Designing an antibody Fv against a bacterial DUF7716 domain

The target was a bacterial DUF7716 domain-containing protein, with the sequence: MKLRDVLLKSEELDENDVVFAMKPWSLETEAKVVSFAPGDFVPRFLQDDLFEYFLEAPLIADIRSQITDEGGDPEEVLRILLYYAENDAFLQR

The starting Fv, numbered sequentially along each chain, was: VH: EVKLVESGEGLVKPGGSLKLSCAASGFTFGDYGMSWVRQTPEKRLDWVAYIGKVGDVTYYADTVKGRFTISRDNARNTLYLQMSSLKSEDTAMYYCTREERRAYYYAMDVWGTGTTVTVSS VL: DIVMTQSQKFMSTSVGDRVSVTCKASQNVRKRVAWYQQKSGQSPKVVIYSASYRYSGVPDRFTGSGSGTDFTLTISNVQSEDLAEYFCHQKYLGTSTFGGGTKLEIK

Modelled complex:
């Protein structure tokens, strides 16, 4: 599954879903959605196959909502999500 | 061994300037975002500034914005904090921190030993 | 601004006991909370990240719980080396703030 497709359909994700993506990250990289019950440990096997934690579903939804409220289009939302995951920060002036 | 060491401690009068450095070793410095965090005499922890892996992304606490500049030199494995227009409330122990986000976590997982800045009239 | 409140500034306990340190966020920060331990004369060290995950090398007697606004660090079977100050911290959507700290004293 492409990261782009997971992010475009992010409203279909459950609140316990976490997105992992194959490094190096681009919107065309492979992604996996893993669902964790509250209190579960993060499986280490995801880290061994070049898949790294991208963002969790609630945070993706929060970022999407913020950028959409500021007038951003879907492609801008995708770029900002990728930027935020890479940098742990929003692009600022 | 993963290590962060701050330097540049000083006693400065209000309105003065000071530059802090943080030397990193034992890890690939350019793979990590970094922060400055200060601890006041009252032991309160205040985040000061963040810089992204490449150095093109910076964030500042409102209390220091316009007065402090965070920067990095990845070739020298060094983080910097240029402080200007210093105030008495900037008196603190300053730590540099490594920000880690692997394996579904975000934390400042490595802290330096700290360097003291005293601003007094 | 997101304020992190640790209402208990001091807590006293005995070796072998169970103690809970609480932290309340002024708004929903999801699970974007970490807990730091600072022993006297030392730099802080992370013990819990993402609200409930132990950092590498942290004893399993440390557990974190909560999401949204209410967070708890629980230390079971308290040991003398757990004497420290404990800080909660949030990093939600580019903001970063610490709680005021809770100093744990061992009788």
């Amino acid at each position: 599954m492409k990261l782009r497709d997971v992010l475009l359909k992010s409203e279909e994700l459950d609140e316990n879903d976490v997105v992992f993506a194959m490094k190096p990250w681009s919107l065309e990289t492979e992604a996996k959605v893993v669902s964790f019950a509250p209190g579960d440990f993060v499986p280490r096997f995801l880290q061994d196959d070049l898949f790294e934690y991208f963002l969790e579903a609630p945070l993706i939804a929060d970022i999407r909502s913020q950028i959409t409220d500021e007038g951003g289009d879907p492609e801008e939302v995708l770029r900002i999500l990728l930027y935020y995951a890479e940098n742990d920060a929003f692009l600022q002036r | 061994e993963v290590k962060l060491v701050e330097s540049g401690e000083g006693l400065v009068k209000p309105g003065g300037s000071l530059k802090l450095s943080c030397a990193a070793s034992g890890f690939t410095f350019g793979d990590y975002g970094m922060s400055w965090v200060r601890q006041t005499p009252e032991k309160r922890l205040d985040w000061v500034a963040y810089i992204g892996k490449v150095g093109d992304v910076t964030y500042y606490a409102d209390t220091v914005k316009g007065r402090f500049t965070i920067s990095r030199d990845n070739a020298r494995n060094t983080l910097y904090l240029q402080m200007s227009s210093l105030k008495s409330e900037d008196t603190a122990m300053y730590y540099c921190t490594r920000e880690e986000r692997r394996a579904y976590y975000y934390a400042m997982d490595v802290w330096g030993t700290g360097t003291t800045v005293t601003v007094s009239s | 601004d997101i304020v992190m409140t640790q209402s208990q500034k001091f807590m006293s306990t005995s070796v072998g006991d169970r103690v809970s340190v609480t932290c309340k966020a002024s708004q929903n920060v999801r699970k974007r909370v970490a807990w730091y331990q600072q022993k006297s004369g030392q730099s802080p060290k992370v013990v819990i990240y993402s609200a409930s995950y132990r950092y590498s090398g942290v004893p399993d007697r440390f557990t974190g719980s909560g999401s949204g606004t209410d967070f708890t660090l629980t230390i079971s079977n308290v040991q003398s080396e757990d004497l420290a100050e404990y800080f909660c911290h949030q990093k939600y959507l580019g903001t970063s703030t610490f709680g005021g700290g809770t100093k744990l004293e061992i009788k």

All structures and binding outcomes here were computed predictions, and none was measured in an experiment.

The first candidate swapped VH alanine 103 to proline, VL arginine 30 to asparagine, VL leucine 93 to tryptophan and VL glycine 94 to alanine. It came out far behind the starting design in the prediction. VL Arg30 had formed a salt bridge with target Asp62, and VL Leu93 had rested on the target's hydrophobic Leu59, Ile63 and Phe90. Lost charge or added bulk may have hurt, but the model found no reliable placement to inspect. The start remained the working design.

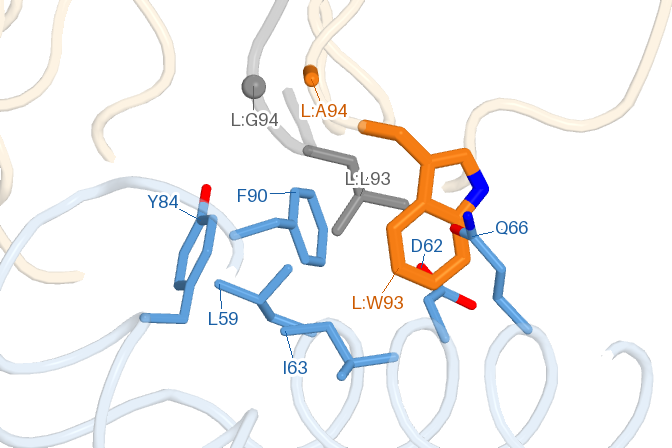
VL leucine 93 to tryptophan and glycine 94 to alanine, with old side chains gray, new ones orange, and target residues including Leu59, Ile63 and Phe90 blue. The close-ups each come from a single predicted structure, whose polar contacts are dashed; the text follows the consensus of the predictions, so the two can differ.

The second candidate combined VH tyrosine 104 to serine, VH tyrosine 106 to phenylalanine, VL arginine 32 to serine and VL tyrosine 53 to phenylalanine. The prediction put it far behind. VH Tyr104 had covered target Val18, Val42, Tyr53 and Glu56, whereas serine reached only Glu56. VL Ser32 lost arginine's salt bridge to that glutamate, VH Phe106 left target Asp88, and the Fv shifted. The small serines probably could not fill the vacated space.

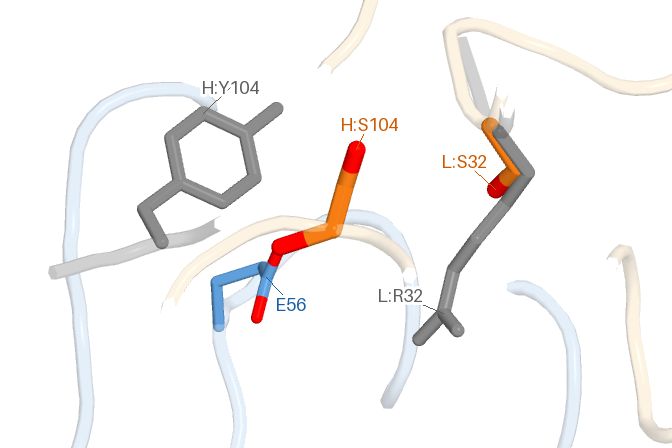
VH tyrosine 104 to serine and VL arginine 32 to serine near target Glu56, with the old binder laid onto the new pose.

Next came VH tyrosine 50 to threonine, VH lysine 53 to arginine, VH tyrosine 104 to glycine and VL arginine 30 to leucine. This candidate fell behind in the prediction. VH Thr50 lost tyrosine's hydrogen bond to the backbone of target Asn87, and VH Gly104 gave up the ring's packing. Salt bridges from VH position 53 to target Glu86 and VL position 30 to target Asp62 also vanished. New packing by VL Leu30 on target Leu59 apparently did not compensate.

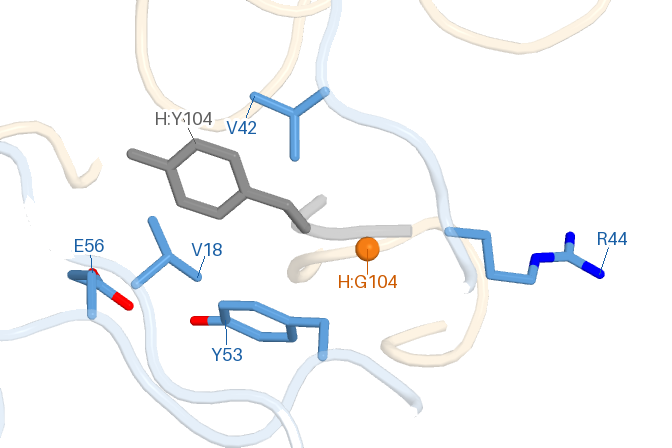
VH tyrosine 104 to glycine beside target Val18, Val42, Tyr53 and Glu56.

A single swap, VL arginine 32 to tyrosine, came out about level with the working design and was not kept. Arginine had hydrogen-bonded to target Tyr53 and formed a salt bridge with target Glu56, while tyrosine offered Glu56 a neutral hydrogen bond. A positive charge therefore seemed dispensable at this CDR-L1 position.

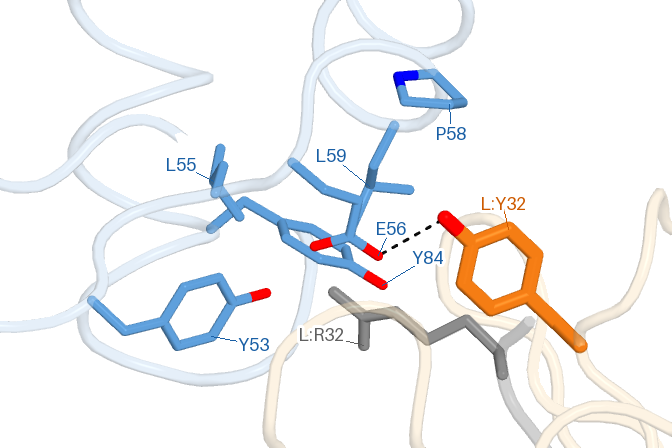
VL arginine 32 to tyrosine near target Tyr53, Glu56 and Leu59.

The fifth candidate paired VL arginine 32 to tyrosine with VL tyrosine 53 to valine, VH glycine 52 to isoleucine and VH arginine 102 to tyrosine. It came out ahead in the prediction, and all four swaps entered the working design. VH Ile52 and Tyr102 packed against target Asn87 and Arg44, respectively, from previously idle positions. VL Tyr32 both packed on and hydrogen-bonded to target Glu56, although VL Val53 lost the ring's contact with target Asp40, Phe41 and Val42. The Fv shifted, and the backbone of VH Thr58 bonded to target Gln92. The added packing plausibly helped, but no swap could be credited alone.

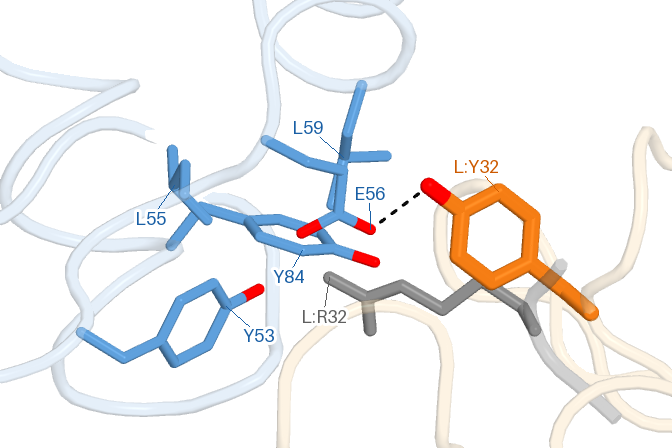
VL arginine 32 to tyrosine among target Tyr53, Leu55, Glu56 and Leu59.

The following candidate carried VH tyrosine 59 to phenylalanine, VH tyrosine 102 to methionine, VL arginine 30 to glycine and VL leucine 93 to asparagine. It landed far behind. Without a hydroxyl, VH Phe59 lost the hydrogen bond to the backbone of target Phe90. VL Gly30 abandoned target Asp62, and polar VL Asn93 bonded to the Phe90 backbone but left target Ile63. The weakened hold on the helix bearing Asp62 and Ile63 was a likely cost.

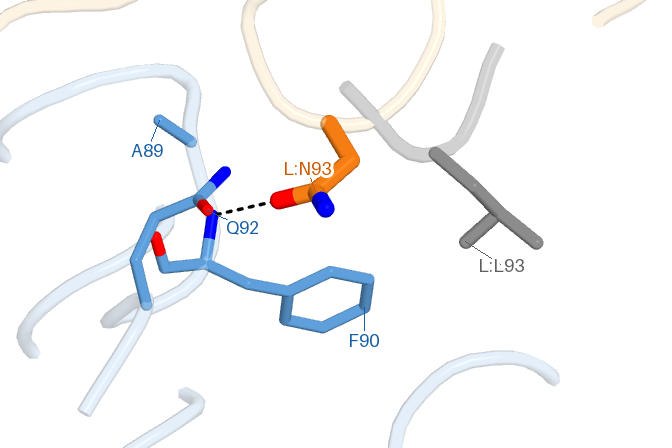
VL leucine 93 to asparagine near target Ala89, Phe90 and Gln92, with the old binder laid onto the new pose.

VH alanine 103 to glycine was then tried with VL arginine 30 to lysine, VL lysine 31 to leucine and VL tyrosine 32 to phenylalanine. The predicted result was again far behind. VL Lys30 preserved the salt bridge to target Asp62, but VL Phe32 could not hydrogen-bond to target Glu56. VH Gly103 traded packing on target Val42 and Tyr53 for a backbone hydrogen bond, and may have loosened CDR-H3.

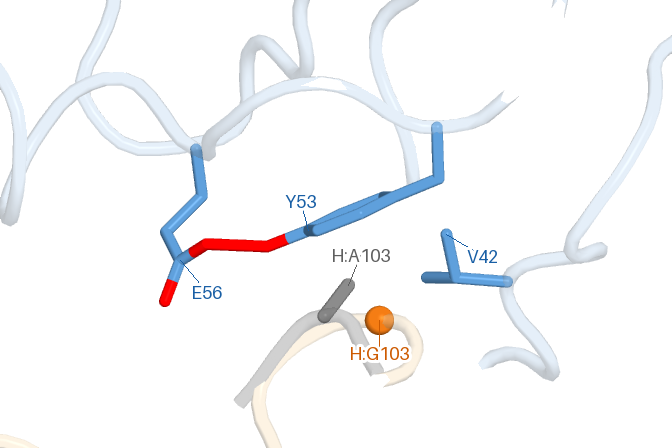
VH alanine 103 to glycine beside target Val42, Tyr53 and Glu56.

The eighth candidate changed only VL glycine 94 to leucine. It moved ahead in the prediction and became the working design. Glycine had merely grazed target Tyr84 and Phe90, whereas leucine packed against both, along with target Asp88 and Ala89. Filling this space beside aromatic rings probably explained the gain, even though VH Ile52 lost contact with target Asn87.

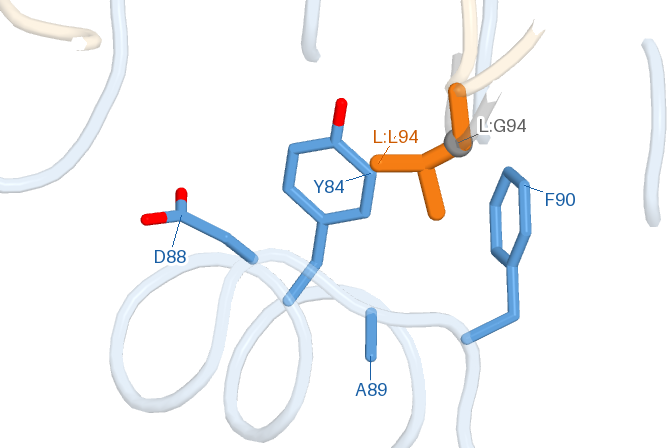
VL glycine 94 to leucine against target Tyr84, Asp88, Ala89 and Phe90.

Another candidate swapped VH glutamate 100 to leucine, VH alanine 103 to glycine, VL tyrosine 92 to alanine and VL leucine 94 to serine. It trailed far behind in the prediction. VL Ala92 lost tyrosine's packing and hydrogen bond with target Asp62, VL Ser94 gave up leucine's packing, and VH Gly103 only brushed the target. Shrinking these side chains together probably left the interface underfilled.

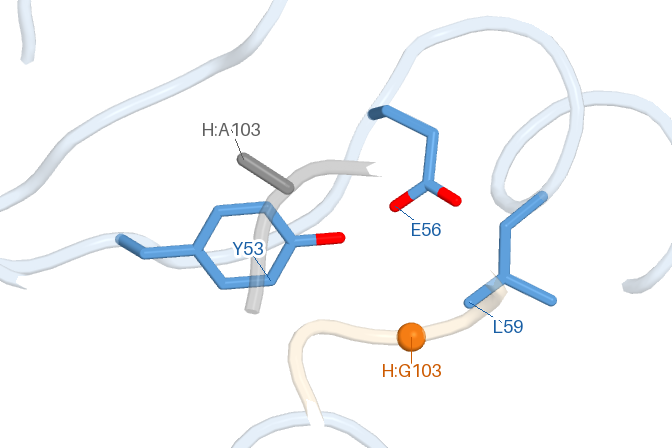
VH alanine 103 to glycine near target Tyr53, Glu56 and Leu59, with the old binder laid onto the new pose.

The tenth candidate combined VH valine 57 to alanine, VL tyrosine 32 to glutamine, VL valine 53 to tyrosine and VL leucine 94 to glycine. The prediction placed it ahead, and all four swaps were carried forward. The restored VL Tyr53 packed on target Phe41 and hydrogen-bonded to the backbone of target Val42. VL Gln32 left target Glu56 to rest on Leu59, while VH position 57 remained marginal. In the shifted pose, VH Tyr50 and Ile52 regained target Asn87, and VH Lys53 formed a salt bridge with target Glu86. These gains apparently outweighed the loss of VL Leu94's packing.

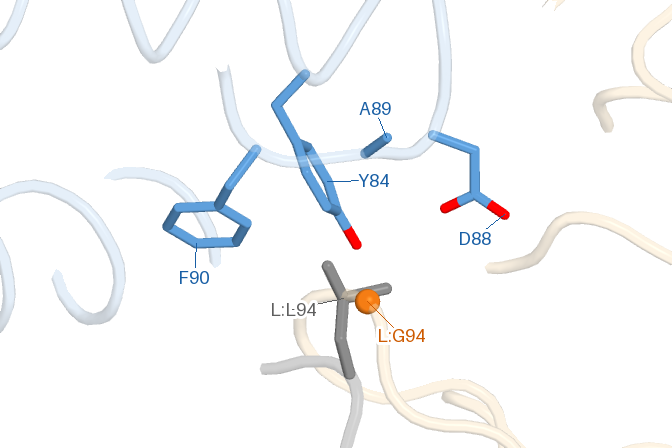
VL leucine 94 to glycine beside target Tyr84, Asp88, Ala89 and Phe90.

Four VH swaps followed: valine 54 to isoleucine, alanine 57 to valine, arginine 101 to lysine and tyrosine 102 to arginine. This candidate came out behind. VH Arg101 had packed on target Tyr53 and Ala85 and hydrogen-bonded to the backbones of target Phe54 and Ala85, but lysine only rested on target Asp88. Its amine probably could not imitate arginine's broad guanidinium group. VH Arg102 also brought a like charge close to target Arg44.

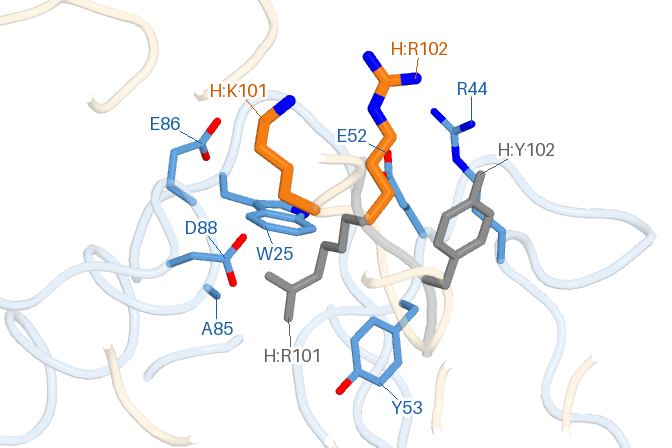
VH arginine 101 to lysine and tyrosine 102 to arginine near target Arg44, Tyr53, Ala85 and Asp88.

On its own, VL leucine 93 to valine dropped behind in the prediction. Leucine had touched target Asp62, Ile63 and Phe90, while the shorter valine reached only Phe90. VH Arg101 gained a salt bridge to target Asp88, but leucine's reach to the helix appeared to matter more.

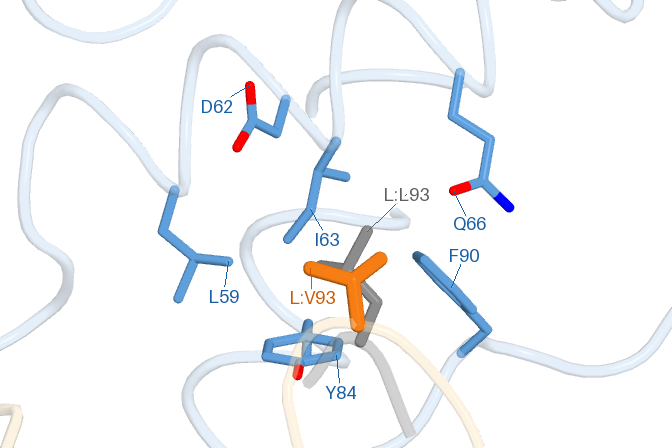
VL leucine 93 to valine facing target Asp62, Ile63 and Phe90.

The thirteenth candidate joined VL leucine 93 to phenylalanine with VH alanine 57 to proline, VH arginine 101 to lysine and VH alanine 103 to glycine. It came out far behind. VL Phe93 kept leucine's contacts and added target Gln66, and VH Pro57 packed on target Tyr83. VH Lys101 formed a salt bridge with target Asp88 but again lacked arginine's backbone hydrogen bonds, which may have outweighed the extra packing.

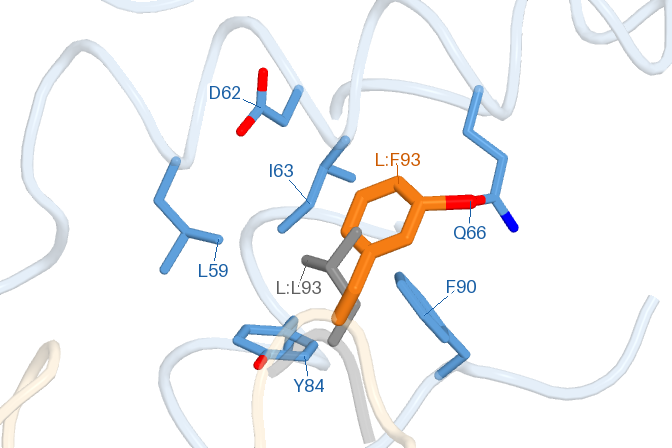
VL leucine 93 to phenylalanine among target Asp62, Ile63, Gln66 and Phe90.

Next were VH isoleucine 52 to lysine, VH tyrosine 59 to leucine, VH arginine 101 to aspartate and VL arginine 30 to lysine. The prediction left this candidate far behind, with no trustworthy pose. Aspartate could not donate VH Arg101's hydrogen bonds and would likely repel target backbone carbonyls, while VH Leu59 lacked the hydroxyl that had reached target Phe90. Without a dependable structure, these explanations stayed tentative.

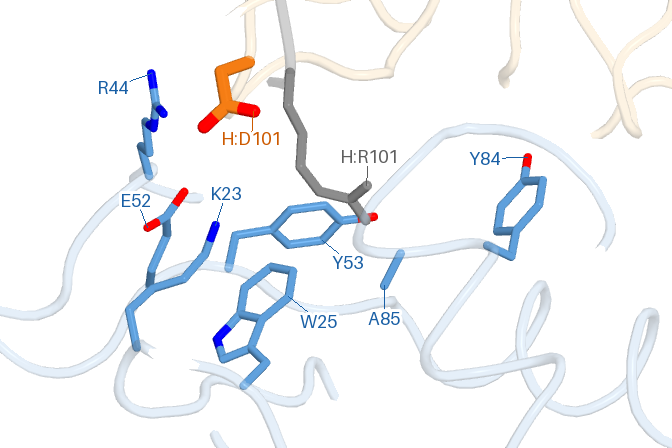
VH arginine 101 to aspartate near target Tyr53, Tyr84 and Ala85, with the variant laid onto the earlier design's pose.

The fifteenth candidate swapped VH tyrosine 50 to leucine, VH tyrosine 59 to arginine, VH tyrosine 106 to phenylalanine and VL tyrosine 49 to asparagine. It too fell far behind. The VH tyrosines had hydrogen-bonded to the backbones of target Asn87, Phe90 and Ala85, respectively, and no replacement did so. VL position 49, in the framework, made no steady contact either way. The ring-borne hydroxyls seemed well suited to this stretch of target backbone.

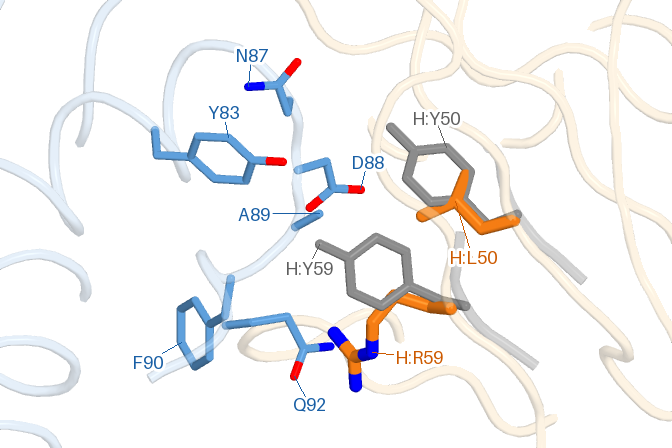
VH tyrosine 59 to arginine and tyrosine 50 to leucine along target Asn87, Ala89, Phe90 and Gln92.

VH isoleucine 52 to serine, VH alanine 103 to isoleucine, VL glutamine 32 to arginine and VL tyrosine 92 to lysine formed the next candidate. Its predicted standing was far behind. VH Ser52 gained a hydrogen bond to target Tyr83, VH Ile103 packed from target Val42 to Arg44, and VL Arg32 formed a salt bridge with target Glu56. VL Lys92, however, lost tyrosine's hold on target Leu59 and Asp62. That loss may have mattered, but the contacts did not fully explain so large a drop.

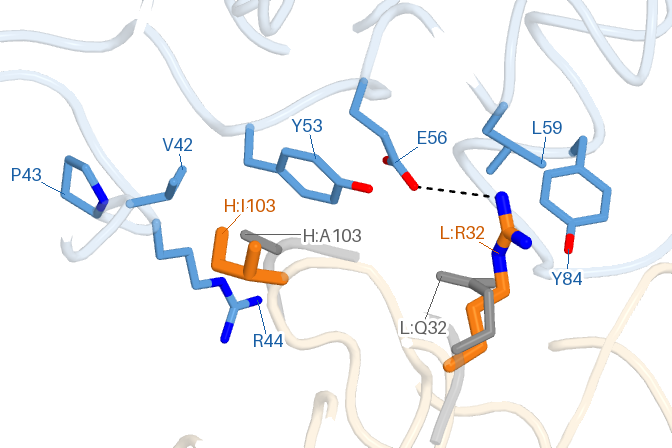
VH alanine 103 to isoleucine and VL glutamine 32 to arginine near target Val42, Arg44, Tyr53 and Glu56.

Tested alone, VH tyrosine 102 to arginine came out about even in the prediction, so tyrosine stayed. Neither residue touched the target steadily in this pose. This suggested that the same swap had contributed little to the earlier setback it shared with VH Lys101.

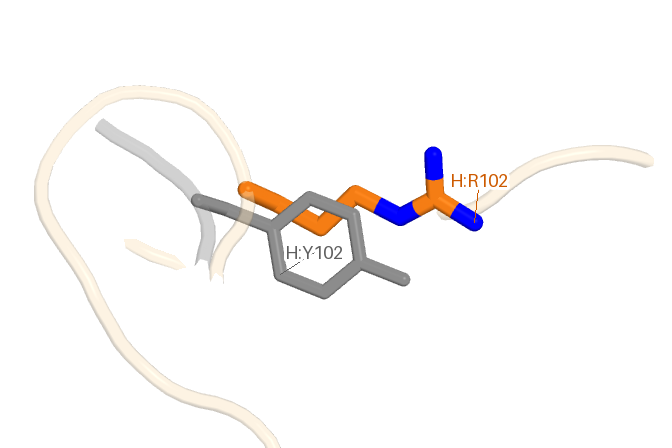
VH tyrosine 102 to arginine, with no target residue close enough to be drawn.

The eighteenth candidate carried VH arginine 101 to leucine, VH tyrosine 104 to phenylalanine, VH tyrosine 106 to glutamine and VL lysine 91 to leucine. It came out far behind. VH Phe104 still packed on target Val42, but VH Leu101 and Gln106 lost the hydrogen bonds to the target backbone, and VL Leu91 lost the salt bridge to target Asp88. Stripping polar partners from this region was the probable cause.

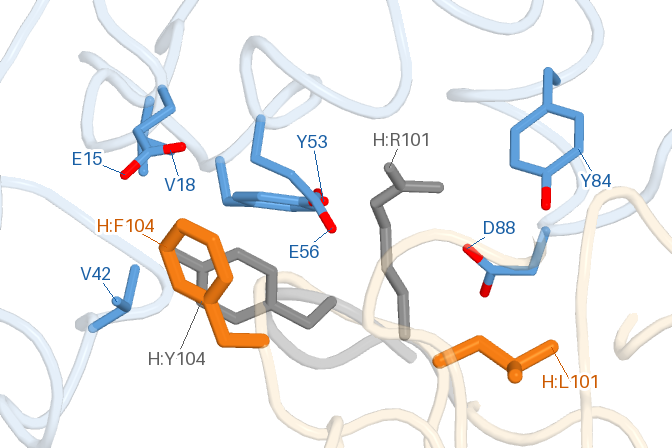
VH tyrosine 104 to phenylalanine and arginine 101 to leucine near target Val42, Tyr53, Glu56 and Asp88.

The tenth candidate was the best overall, far ahead of the start in the prediction and with a confidently modelled interface. It differed from the start by VH Ile52, Ala57 and Tyr102 and VL Gln32.

Its sequence was: VH: EVKLVESGEGLVKPGGSLKLSCAASGFTFGDYGMSWVRQTPEKRLDWVAYIIKVGDATYYADTVKGRFTISRDNARNTLYLQMSSLKSEDTAMYYCTREERYAYYYAMDVWGTGTTVTVSS VL: DIVMTQSQKFMSTSVGDRVSVTCKASQNVRKQVAWYQQKSGQSPKVVIYSASYRYSGVPDRFTGSGSGTDFTLTISNVQSEDLAEYFCHQKYLGTSTFGGGTKLEIK

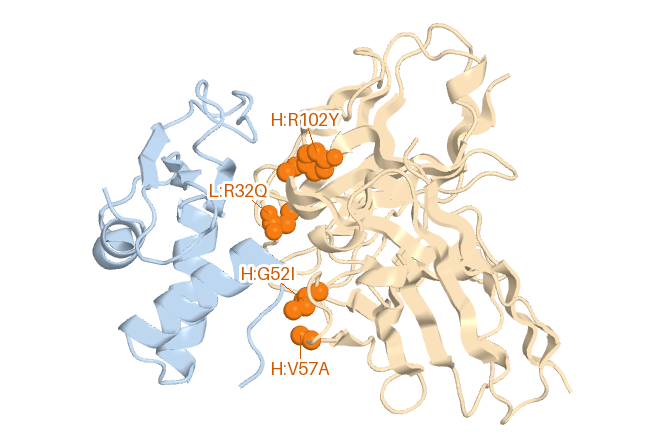
The final complex, with the target pale blue, the binder pale orange and side chains that differ from the start as orange spheres.

The predictions favored a binder that supplied hydrogen bonds to the target's backbone: arginine at VH 101 for Phe54 and Ala85, and tyrosines at VH 50, 59 and 106 for Asn87, Phe90 and Ala85. They favored VL Arg30 and Tyr92 at target Asp62, with VL Leu93 spanning target Ile63 and Phe90. VL Lys91 and VH Lys53 supplied positive charges for target Asp88 and Glu86, while VH Tyr104 and VL Tyr53 laid rings against target Val42 and Phe41. Leucine at VL 94 helped in one pose but was absent from the best design, and VH 102 and VL 32 tolerated either arginine or tyrosine.

The clearest swap to avoid was shortening VL Leu93. Candidates that replaced VH Arg101, VL Arg30 or the hydrogen-bonding tyrosines, or put glycine at VH 103, also came out behind in the prediction, though always alongside other swaps.